# Reading a minibinder's interface with an Arenimonas DUF3293 protein

The target, a DUF3293 domain-containing protein from Arenimonas: MDPVRTYPPPAAMMQAFADAVYRVYDGDRAIPLYIGRANPALAALLARHGASHGGLVTGENPFGQVQSPEENATANQALREAIDAHGLARVDSDGGSEDGGWNEPGFMVIGGGDAVMDSLARRFRQAAWVRIDADGIPTLAPCRYPLAGEGDPPCWPAGILPASP

The starting design, a minibinder of 78 residues: MRRRERRELRRQLERAARRQIRFLASVVEEYLEALKNGNLTEAERRYFRFMLIFAGEQLDKLHRKYEELFEKLDEEER

This is the structural model for those sequences.
Amino acid sequence: MDPVRTYPPPAAMMQAFADAVYRVYDGDRAIPLYIGRANPALAALLARHGASHGGLVTGENPFGQVQSPEENATANQALREAIDAHGLARVDSDGGSEDGGWNEPGFMVIGGGDAVMDSLARRFRQAAWVRIDADGIPTLAPCRYPLAGEGDPPCWPAGILPASP
Amino acid sequence: MRRRERRELRRQLERAARRQIRFLASVVEEYLEALKNGNLTEAERRYFRFMLIFAGEQLDKLHRKYEELFEKLDEEER
């Protein structure tokens, strides 16, 4: 049986996420962060939790397909529950374009390795998640598709993709 | 709304629409290019086809969204 080849997201999507402004909400404090820029506040947050890494992930707009606010809220509730099931701490986060054209609420997951973060992001059909290392440096981690078992007919969870018109 | 504020809002909406359309068009182009590969498996071809369809649906939704917003601005001018 041949291995299933996987593909990264479109370059346009990766560039949009690289240019985005992200925020992590630590209590009443909003910590802005940018891909590739060291962030001592994020490093301190991780250290307070005894963690050496974390990541930002959202359940909104699977495959970049804009959903209703209700659908996005449902997806983020399921993501929150999935993070809690791993026993990992979380804080609220968001990411969006600098011009305000898009914004996606989500979570910073504290602890957990790349495998957990990739699994969470791919479960919600995200193009990427944001890896945060111990020094608070955020980097983009692309998600690759298709997933195993996502053949024809489509294996997409019903709650992530709209029904046919 | 005053006439000056309406013109500035219209310009903002036009810029946002152009950026979003250009973004989605670039996504569509990448999926179309991927589908030109004659060595794709059936599963890979189905994946790219679905992603192309999704991007096309987003372009349609975006077009309708901005048509409605511009129509509302025109009604307020009347």
């Amino acid at each position: 049986m041949d291995p299933v080849r996987t593909y990264p997201p479109p370059a346009a999507m990766m560039q949009a996420f690289a240019d985005a402004v992200y925020r992590v909400y630590d209590g009443d404090r909003a910590i802005p962060l940018y891909i590739g820029r060291a962030n001592p506040a994020l490093a301190a947050l991780l250290a307070r939790h005894g963690a050496s890494h974390g990541g930002l992930v959202t359940g909104e707009n699977p495959f970049g397909q804009v959903q209703s606010p209700e659908e996005n809220a449902t997806a983020n509730q399921a993501l929150r529950e999935a993070i809690d099931a791993h026993g990992l701490a979380r804080v609220d986060s968001d990411g969006g374009s600098e011009d305000g054209g898009w914004n996606e609420p989500g979570f910073m997951v504290i602890g957990g390795g790349d495998a957990v973060m990739d699994s969470l992001a791919r479960r919600f059909r995200q193009a990427a998640w944001v890896r945060i290392d111990a020094d608070g440096i955020p980097t983009l981690a692309p998600c690759r598709y298709p997933l195993a078992g996502e053949g024809d007919p489509p294996c997409w969870p019903a709650g992530i993709l709209p029904a046919s018109p | 709304m005053r006439r000056r504020e309406r013109r500035e809002l219209r310009r903002q909406l036009e810029r946002a629409a152009r950026r979003q359309i250009r973004f989605l068009a670039s996504v569509v182009e990448e999926y179309l290019e991927a589908l030109k590969n004659g060595n794709l498996t059936e599963a890979e071809r189905r994946y790219f086809r679905f992603m192309l369809i999704f991007a096309g649906e987003q372009l349609d939704k975006l077009h309708r969204k901005y048509e409605e917003l511009f129509e509302k601005l025109d009604e307020e001018e009347r």

The binder meets the site with two helices. The first lies across the target's Pro10, Ala11, Ala12, Met13 and Ala16 and also reaches its Asp99. The second touches target loops bearing Arg5 and Tyr7, Phe63 to Val66, and Tyr145 to Pro154.

Every structure here is a computational estimate, as is every gain, loss or tie; none is measured. Each trial mutates the working design, the best binder up to that point, and is compared with it.

## Near the target's Asp99

Does Ala16Ile leave the target bound more firmly than the starting design does? Yes, far more firmly, by prediction.

The binder's Ala16, in the first helix, has no lasting contact with the target, whereas isoleucine rests against target Asp99. The larger, branched side chain probably spans a gap that a methyl group cannot. The gain comes even though binder Arg46 loses its salt bridge to target Asp152 and binder Phe50 leaves target Pro154. Ala16Ile is carried forward.

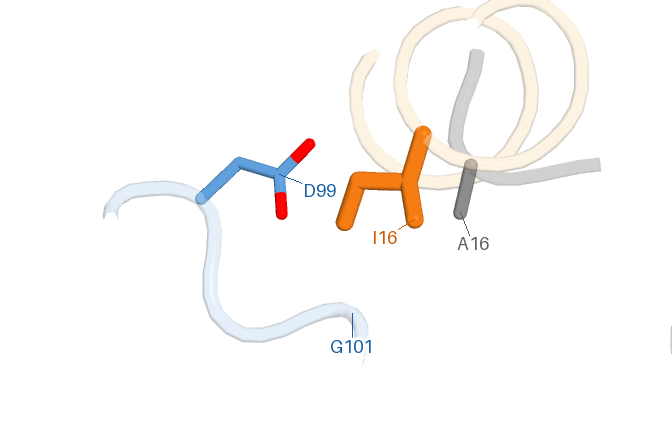
Ala16Ile beside target Asp99 and Gly101, with the old side chain in gray, the new one in orange and target residues in blue. Dashes in these pictures mark polar contacts in a single prediction; the text counts only contacts that most of the models share.

## The Pro10 patch and the target's C-terminal stretch

Does Tyr31Phe+Arg46Trp disrupt the binder's association with the target? Yes, predicted association is severely disrupted.

In the working design, Tyr31 of the first helix lies against target Pro10, while Arg46 of the second has no stable partner on the target. The mutations remove a hydroxyl at one position and trade a charge for a bulky ring at the other. The variant cannot be placed reliably on the target, and neither mutation can be blamed alone. Both are dropped.

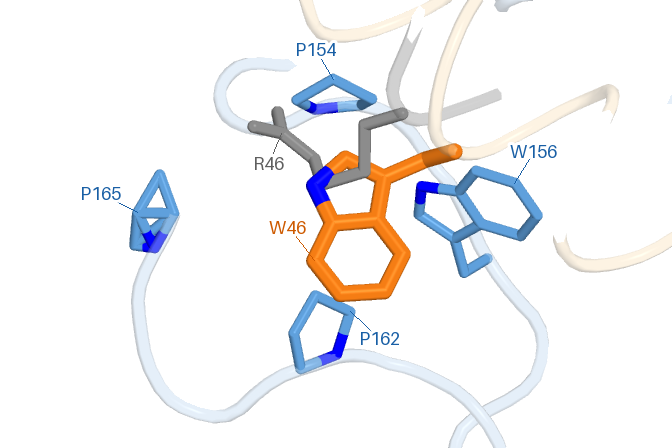
Arg46Trp, overlaid on the earlier design's pose, with target Pro154, Trp156, Pro162 and Pro165.

Is the Val27Leu variant a stronger or weaker binder than the working design? It is predicted to be much weaker.

Binder Val27, in the first helix, nestles against target Pro10 and Met13. With leucine, no dependable binding arrangement emerges. Both residues are hydrophobic, so shape is the likely issue: leucine reaches farther and may crowd the patch. Valine stays.

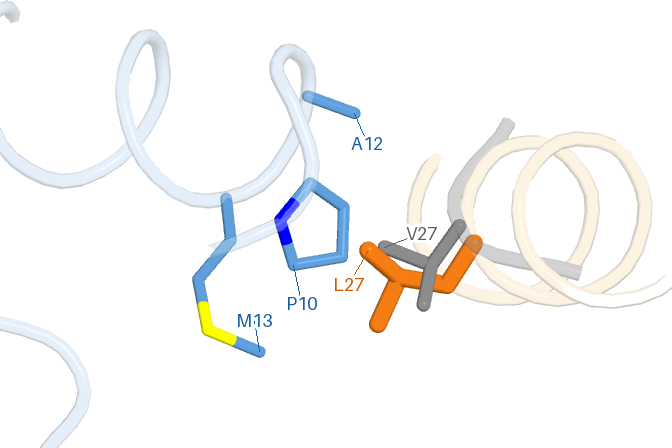
Val27Leu with target Pro10, Ala12 and Met13.

Can Phe50Arg be regarded as beneficial for engaging the target? No, it is computed to be highly detrimental.

Binder Phe50, in the second helix, leans on target Trp156. Arginine instead forms a hydrogen bond to the backbone of target Pro153 and touches target Cys155, and the binder sits differently. These new contacts apparently make a poor substitute for aromatic packing, and phenylalanine is retained.

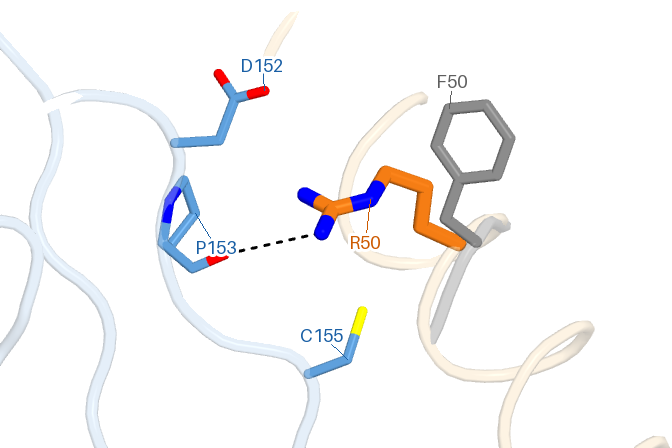
Phe50Arg, with the old binder overlaid on the new pose, near target Asp152, Pro153 and Cys155.

Might Arg19Lys+Glu30Gly give a firmer hold on the target? No, the modelled hold is far less firm.

Both positions are in the binder's first helix. Arg19 forms a salt bridge with target Asp99, while Glu30 touches target Pro10 and hydrogen-bonds to the backbone of target Ala11. Lysine keeps the positive charge with a different geometry; glycine removes a side chain and tends to loosen helices. The variant has no trustworthy placement, and either mutation could be responsible. Neither is kept.

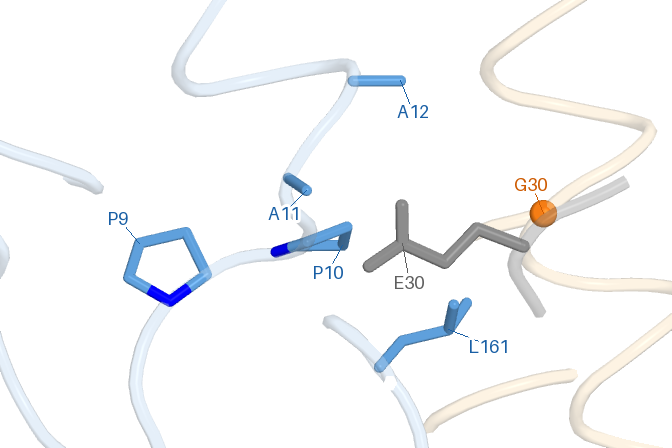
Glu30Gly with target Pro9, Pro10, Ala11, Ala12 and Leu161.

Does Tyr31Trp disrupt association with the target? Yes, greatly, according to the prediction.

Binder Tyr31 touches target Pro10, and tryptophan keeps that contact while adding target Met13. The contacts do not explain the loss, though they show that touching more of the target need not help. Tyrosine remains.

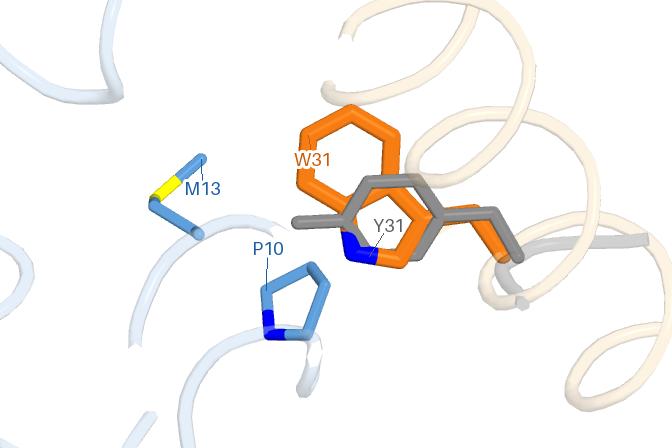
Tyr31Trp with target Pro10 and Met13.

## The target loop from Phe63 to Val66

Is the Phe54Gly+Gln58Asn variant a stronger or weaker binder than the working design? Stronger, as computed.

In the binder's second helix, Phe54 lies against target Phe63, Gln65 and Trp156 and makes a backbone hydrogen bond to Gln65. Glycine only grazes Gln65. Binder Gln58 touches target Gln65 and Val66 and hydrogen-bonds to the Val66 backbone. The shorter asparagine still touches Val66 and bonds to the backbones of both target Gly64 and Val66. Elsewhere, binder Gln20 gains packing against target Gly101, and binder Phe50 against target Gln65 and Pro157.

Smaller side chains may let the helix settle closer to the loop, but this trial cannot divide the credit. Both mutations join Ala16Ile in the working design.

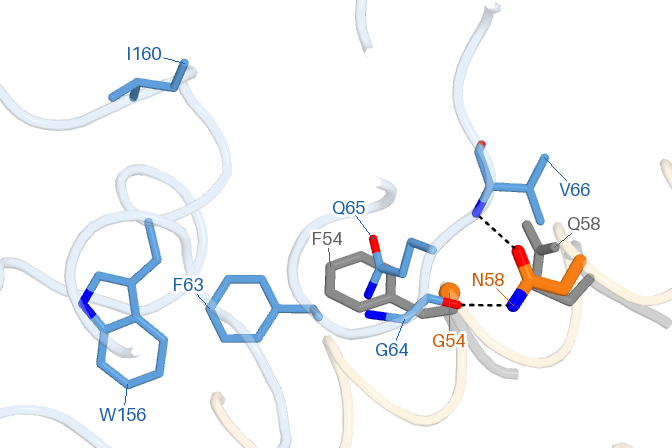
Phe54Gly+Gln58Asn with target Phe63, Gly64, Gln65, Val66, Trp156 and Ile160.

## The target loops bearing Arg5, Gly101 and Tyr145

Can Tyr31Asp+Glu44Asp be considered helpful for engaging the target? No, it is expected to be very harmful.

Binder Glu44, in the second helix, lies against target Arg5 and Tyr7, making a salt bridge with the former and a hydrogen bond with the latter. Aspartate keeps the charge but may fall short of these partners. At binder position 31, it replaces the ring resting on target Pro10 with a small charged group. No convincing complex emerges, and the two effects cannot be separated. The pair is discarded.

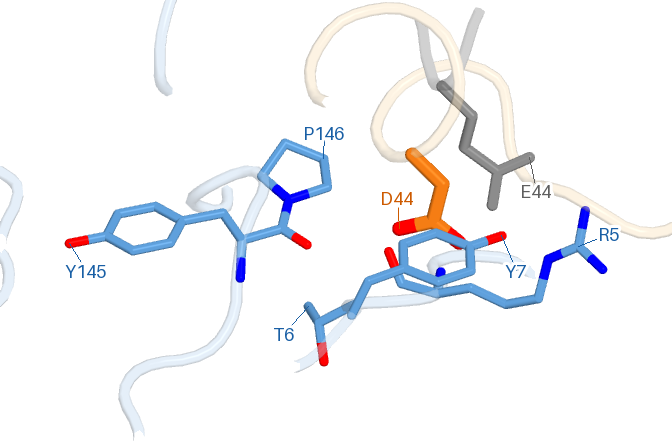
Glu44Asp, overlaid on the earlier design's pose, with target Arg5, Thr6, Tyr7, Tyr145 and Pro146.

Would Gln20His+Tyr47Arg leave the target more firmly bound? No, much less firmly in the prediction.

Binder Gln20, in the first helix, touches target Gly101 and hydrogen-bonds to its backbone. Binder Tyr47, in the second, rests on target Tyr145. Histidine alters hydrogen-bonding geometry, and arginine swaps a ring for a flexible, charged chain. Either could matter, but the variant's position on the target is too uncertain to show new contacts. Neither is adopted.

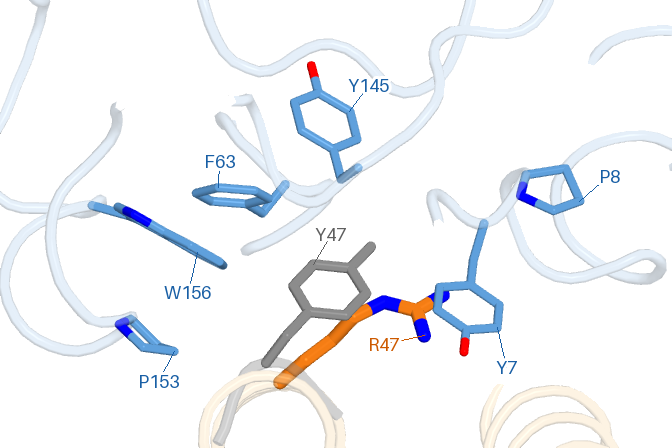
Tyr47Arg, overlaid on the earlier design's pose, among target residues including Tyr7, Phe63, Tyr145 and Trp156.

Does Gln20Leu disrupt the association? Yes, the computed disruption is large.

Leucine is close to glutamine in size, but its side chain cannot hydrogen-bond to target Gly101. The variant finds no reliable placement, which suggests that the binder's amide contributes more than bulk. Glutamine stays.

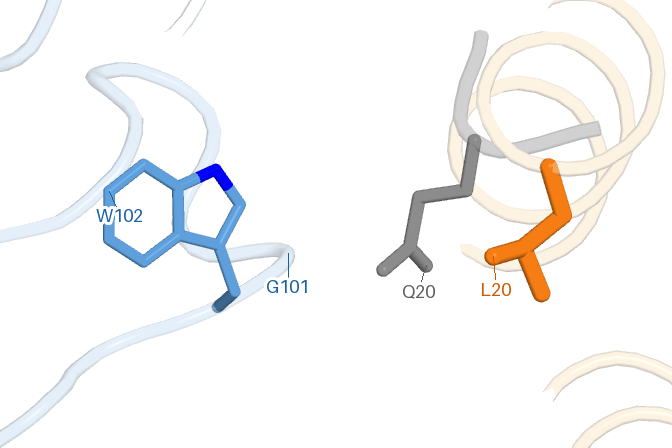
Gln20Leu, overlaid on the earlier design's pose, with target Gly101 and Trp102.

Does Glu44Tyr make a stronger or weaker binder? A far weaker one is predicted.

Tyrosine lacks the charge that pairs binder Glu44 with target Arg5, and its ring may fit poorly beside target Tyr7. This is an inference from the old contacts, since the variant's own cannot be established. The mutation is set aside.

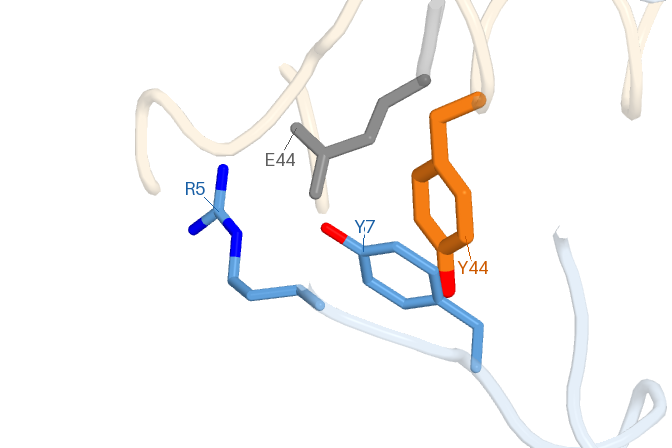
Glu44Tyr, overlaid on the earlier design's pose, with target Arg5 and Tyr7.

Is Val27Ala+Glu44Ile beneficial for engagement? No, it is modelled as strongly detrimental.

Alanine trims the binder side chain that now rests on target Met13. Isoleucine can supply neither the salt bridge to target Arg5 nor the hydrogen bond to target Tyr7. The variant yields no credible complex, as with the other Glu44 replacements, though Val27Ala may share the blame. Both are dropped.

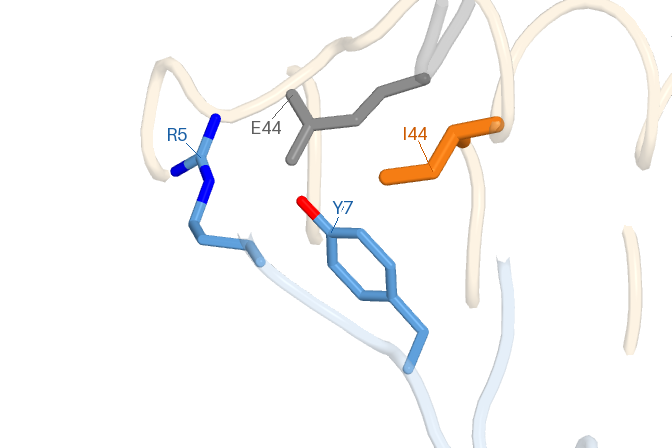
Glu44Ile, overlaid on the earlier design's pose, with target Arg5 and Tyr7.

## Along the binder's helical faces

Does Asn58Ala hold the target more firmly than the working design? No, it is predicted to hold less firmly.

Binder Asn58 bonds to the backbones of target Gly64 and Val66, whereas alanine makes no persistent contact. Binder Phe50 also loses its packing against target Gln65, as does binder Lys61 against target Val66. The amide therefore seems to anchor this part of the helix to the loop, and it is retained.

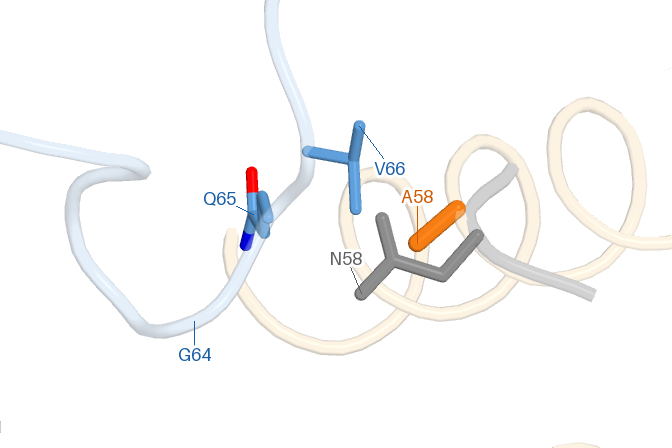
Asn58Ala with target Gly64, Gln65 and Val66.

Does Tyr47Phe disrupt association with the target? No, predicted association is about the same.

Phenylalanine preserves binder Tyr47's contact with target Tyr145 and also reaches target Trp156. The ring appears to do the work, with the hydroxyl dispensable. With no clear gain, the working design keeps tyrosine.

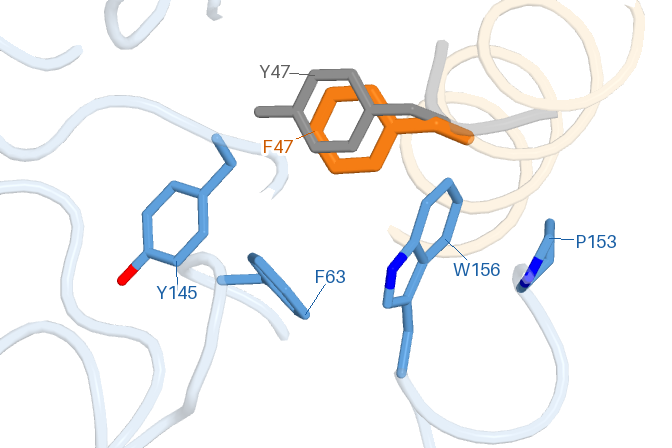
Tyr47Phe with target Phe63, Tyr145, Pro153 and Trp156.

Is the Val27Ala+Phe48Ala variant a stronger or weaker binder? Much weaker, by computation.

At binder position 27, alanine touches target Pro10 in place of Met13. Binder Phe48, in the second helix, lies against target Tyr7, a contact its replacement cannot sustain. Binder Tyr47 picks up contact with Tyr7, but binder Glu44 loses its hydrogen bond to that residue, and Asn39 in the binder's loop loses its backbone hydrogen bond to target Arg5. Reduced packing may unsettle these polar contacts, although neither mutation is isolated. The pair is not kept.

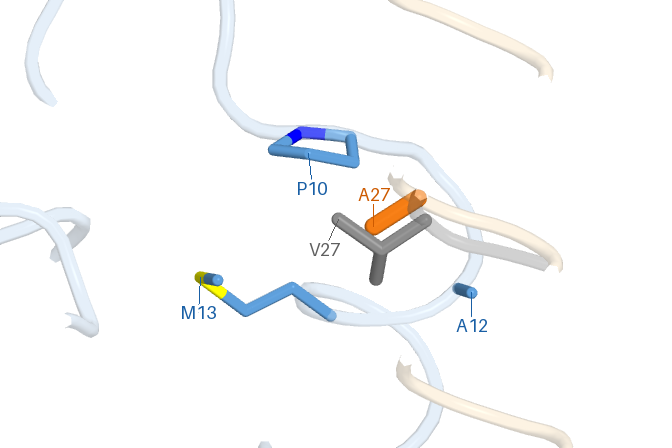
Val27Ala with target Pro10, Ala12 and Met13.

## The whole interface

The best design overall carries Ala16Ile+Phe54Gly+Gln58Asn. Its interface is modelled with confidence, and it is predicted to bind far better than the starting design.

Its sequence: MRRRERRELRRQLERIARRQIRFLASVVEEYLEALKNGNLTEAERRYFRFMLIGAGENLDKLHRKYEELFEKLDEEER

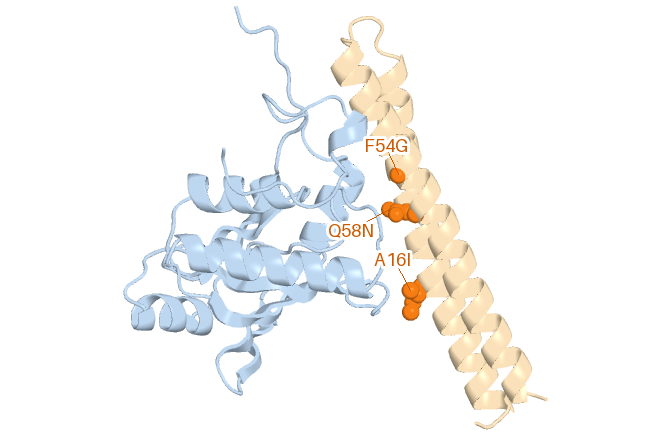
The final complex, with the target in pale blue, the binder in pale orange and the side chains changed by Ala16Ile+Phe54Gly+Gln58Asn as orange spheres.

On the binder's first helix, the predictions favor isoleucine at 16 against target Asp99, a glutamine amide at 20 for the target's Gly101 backbone, compact valine at 27 against target Met13, and tyrosine at 31 over target Pro10. Binder Arg19 and Glu30 also look worth keeping, though they are changed only as a pair.

On the second helix, they favor glutamate at 44 for target Arg5 and Tyr7, tyrosine or phenylalanine at 47, and phenylalanine at 50 and probably at 48. Asparagine at 58, together with glycine at 54, suits the target loop from Gly64 to Val66.

The predictions argue against enlarging binder positions 27 or 31, putting arginine at 50, or giving up the polar groups at 20, 44 and 58. This target appears to reward well-fitted nonpolar side chains and well-placed hydrogen bonds more than bulk alone.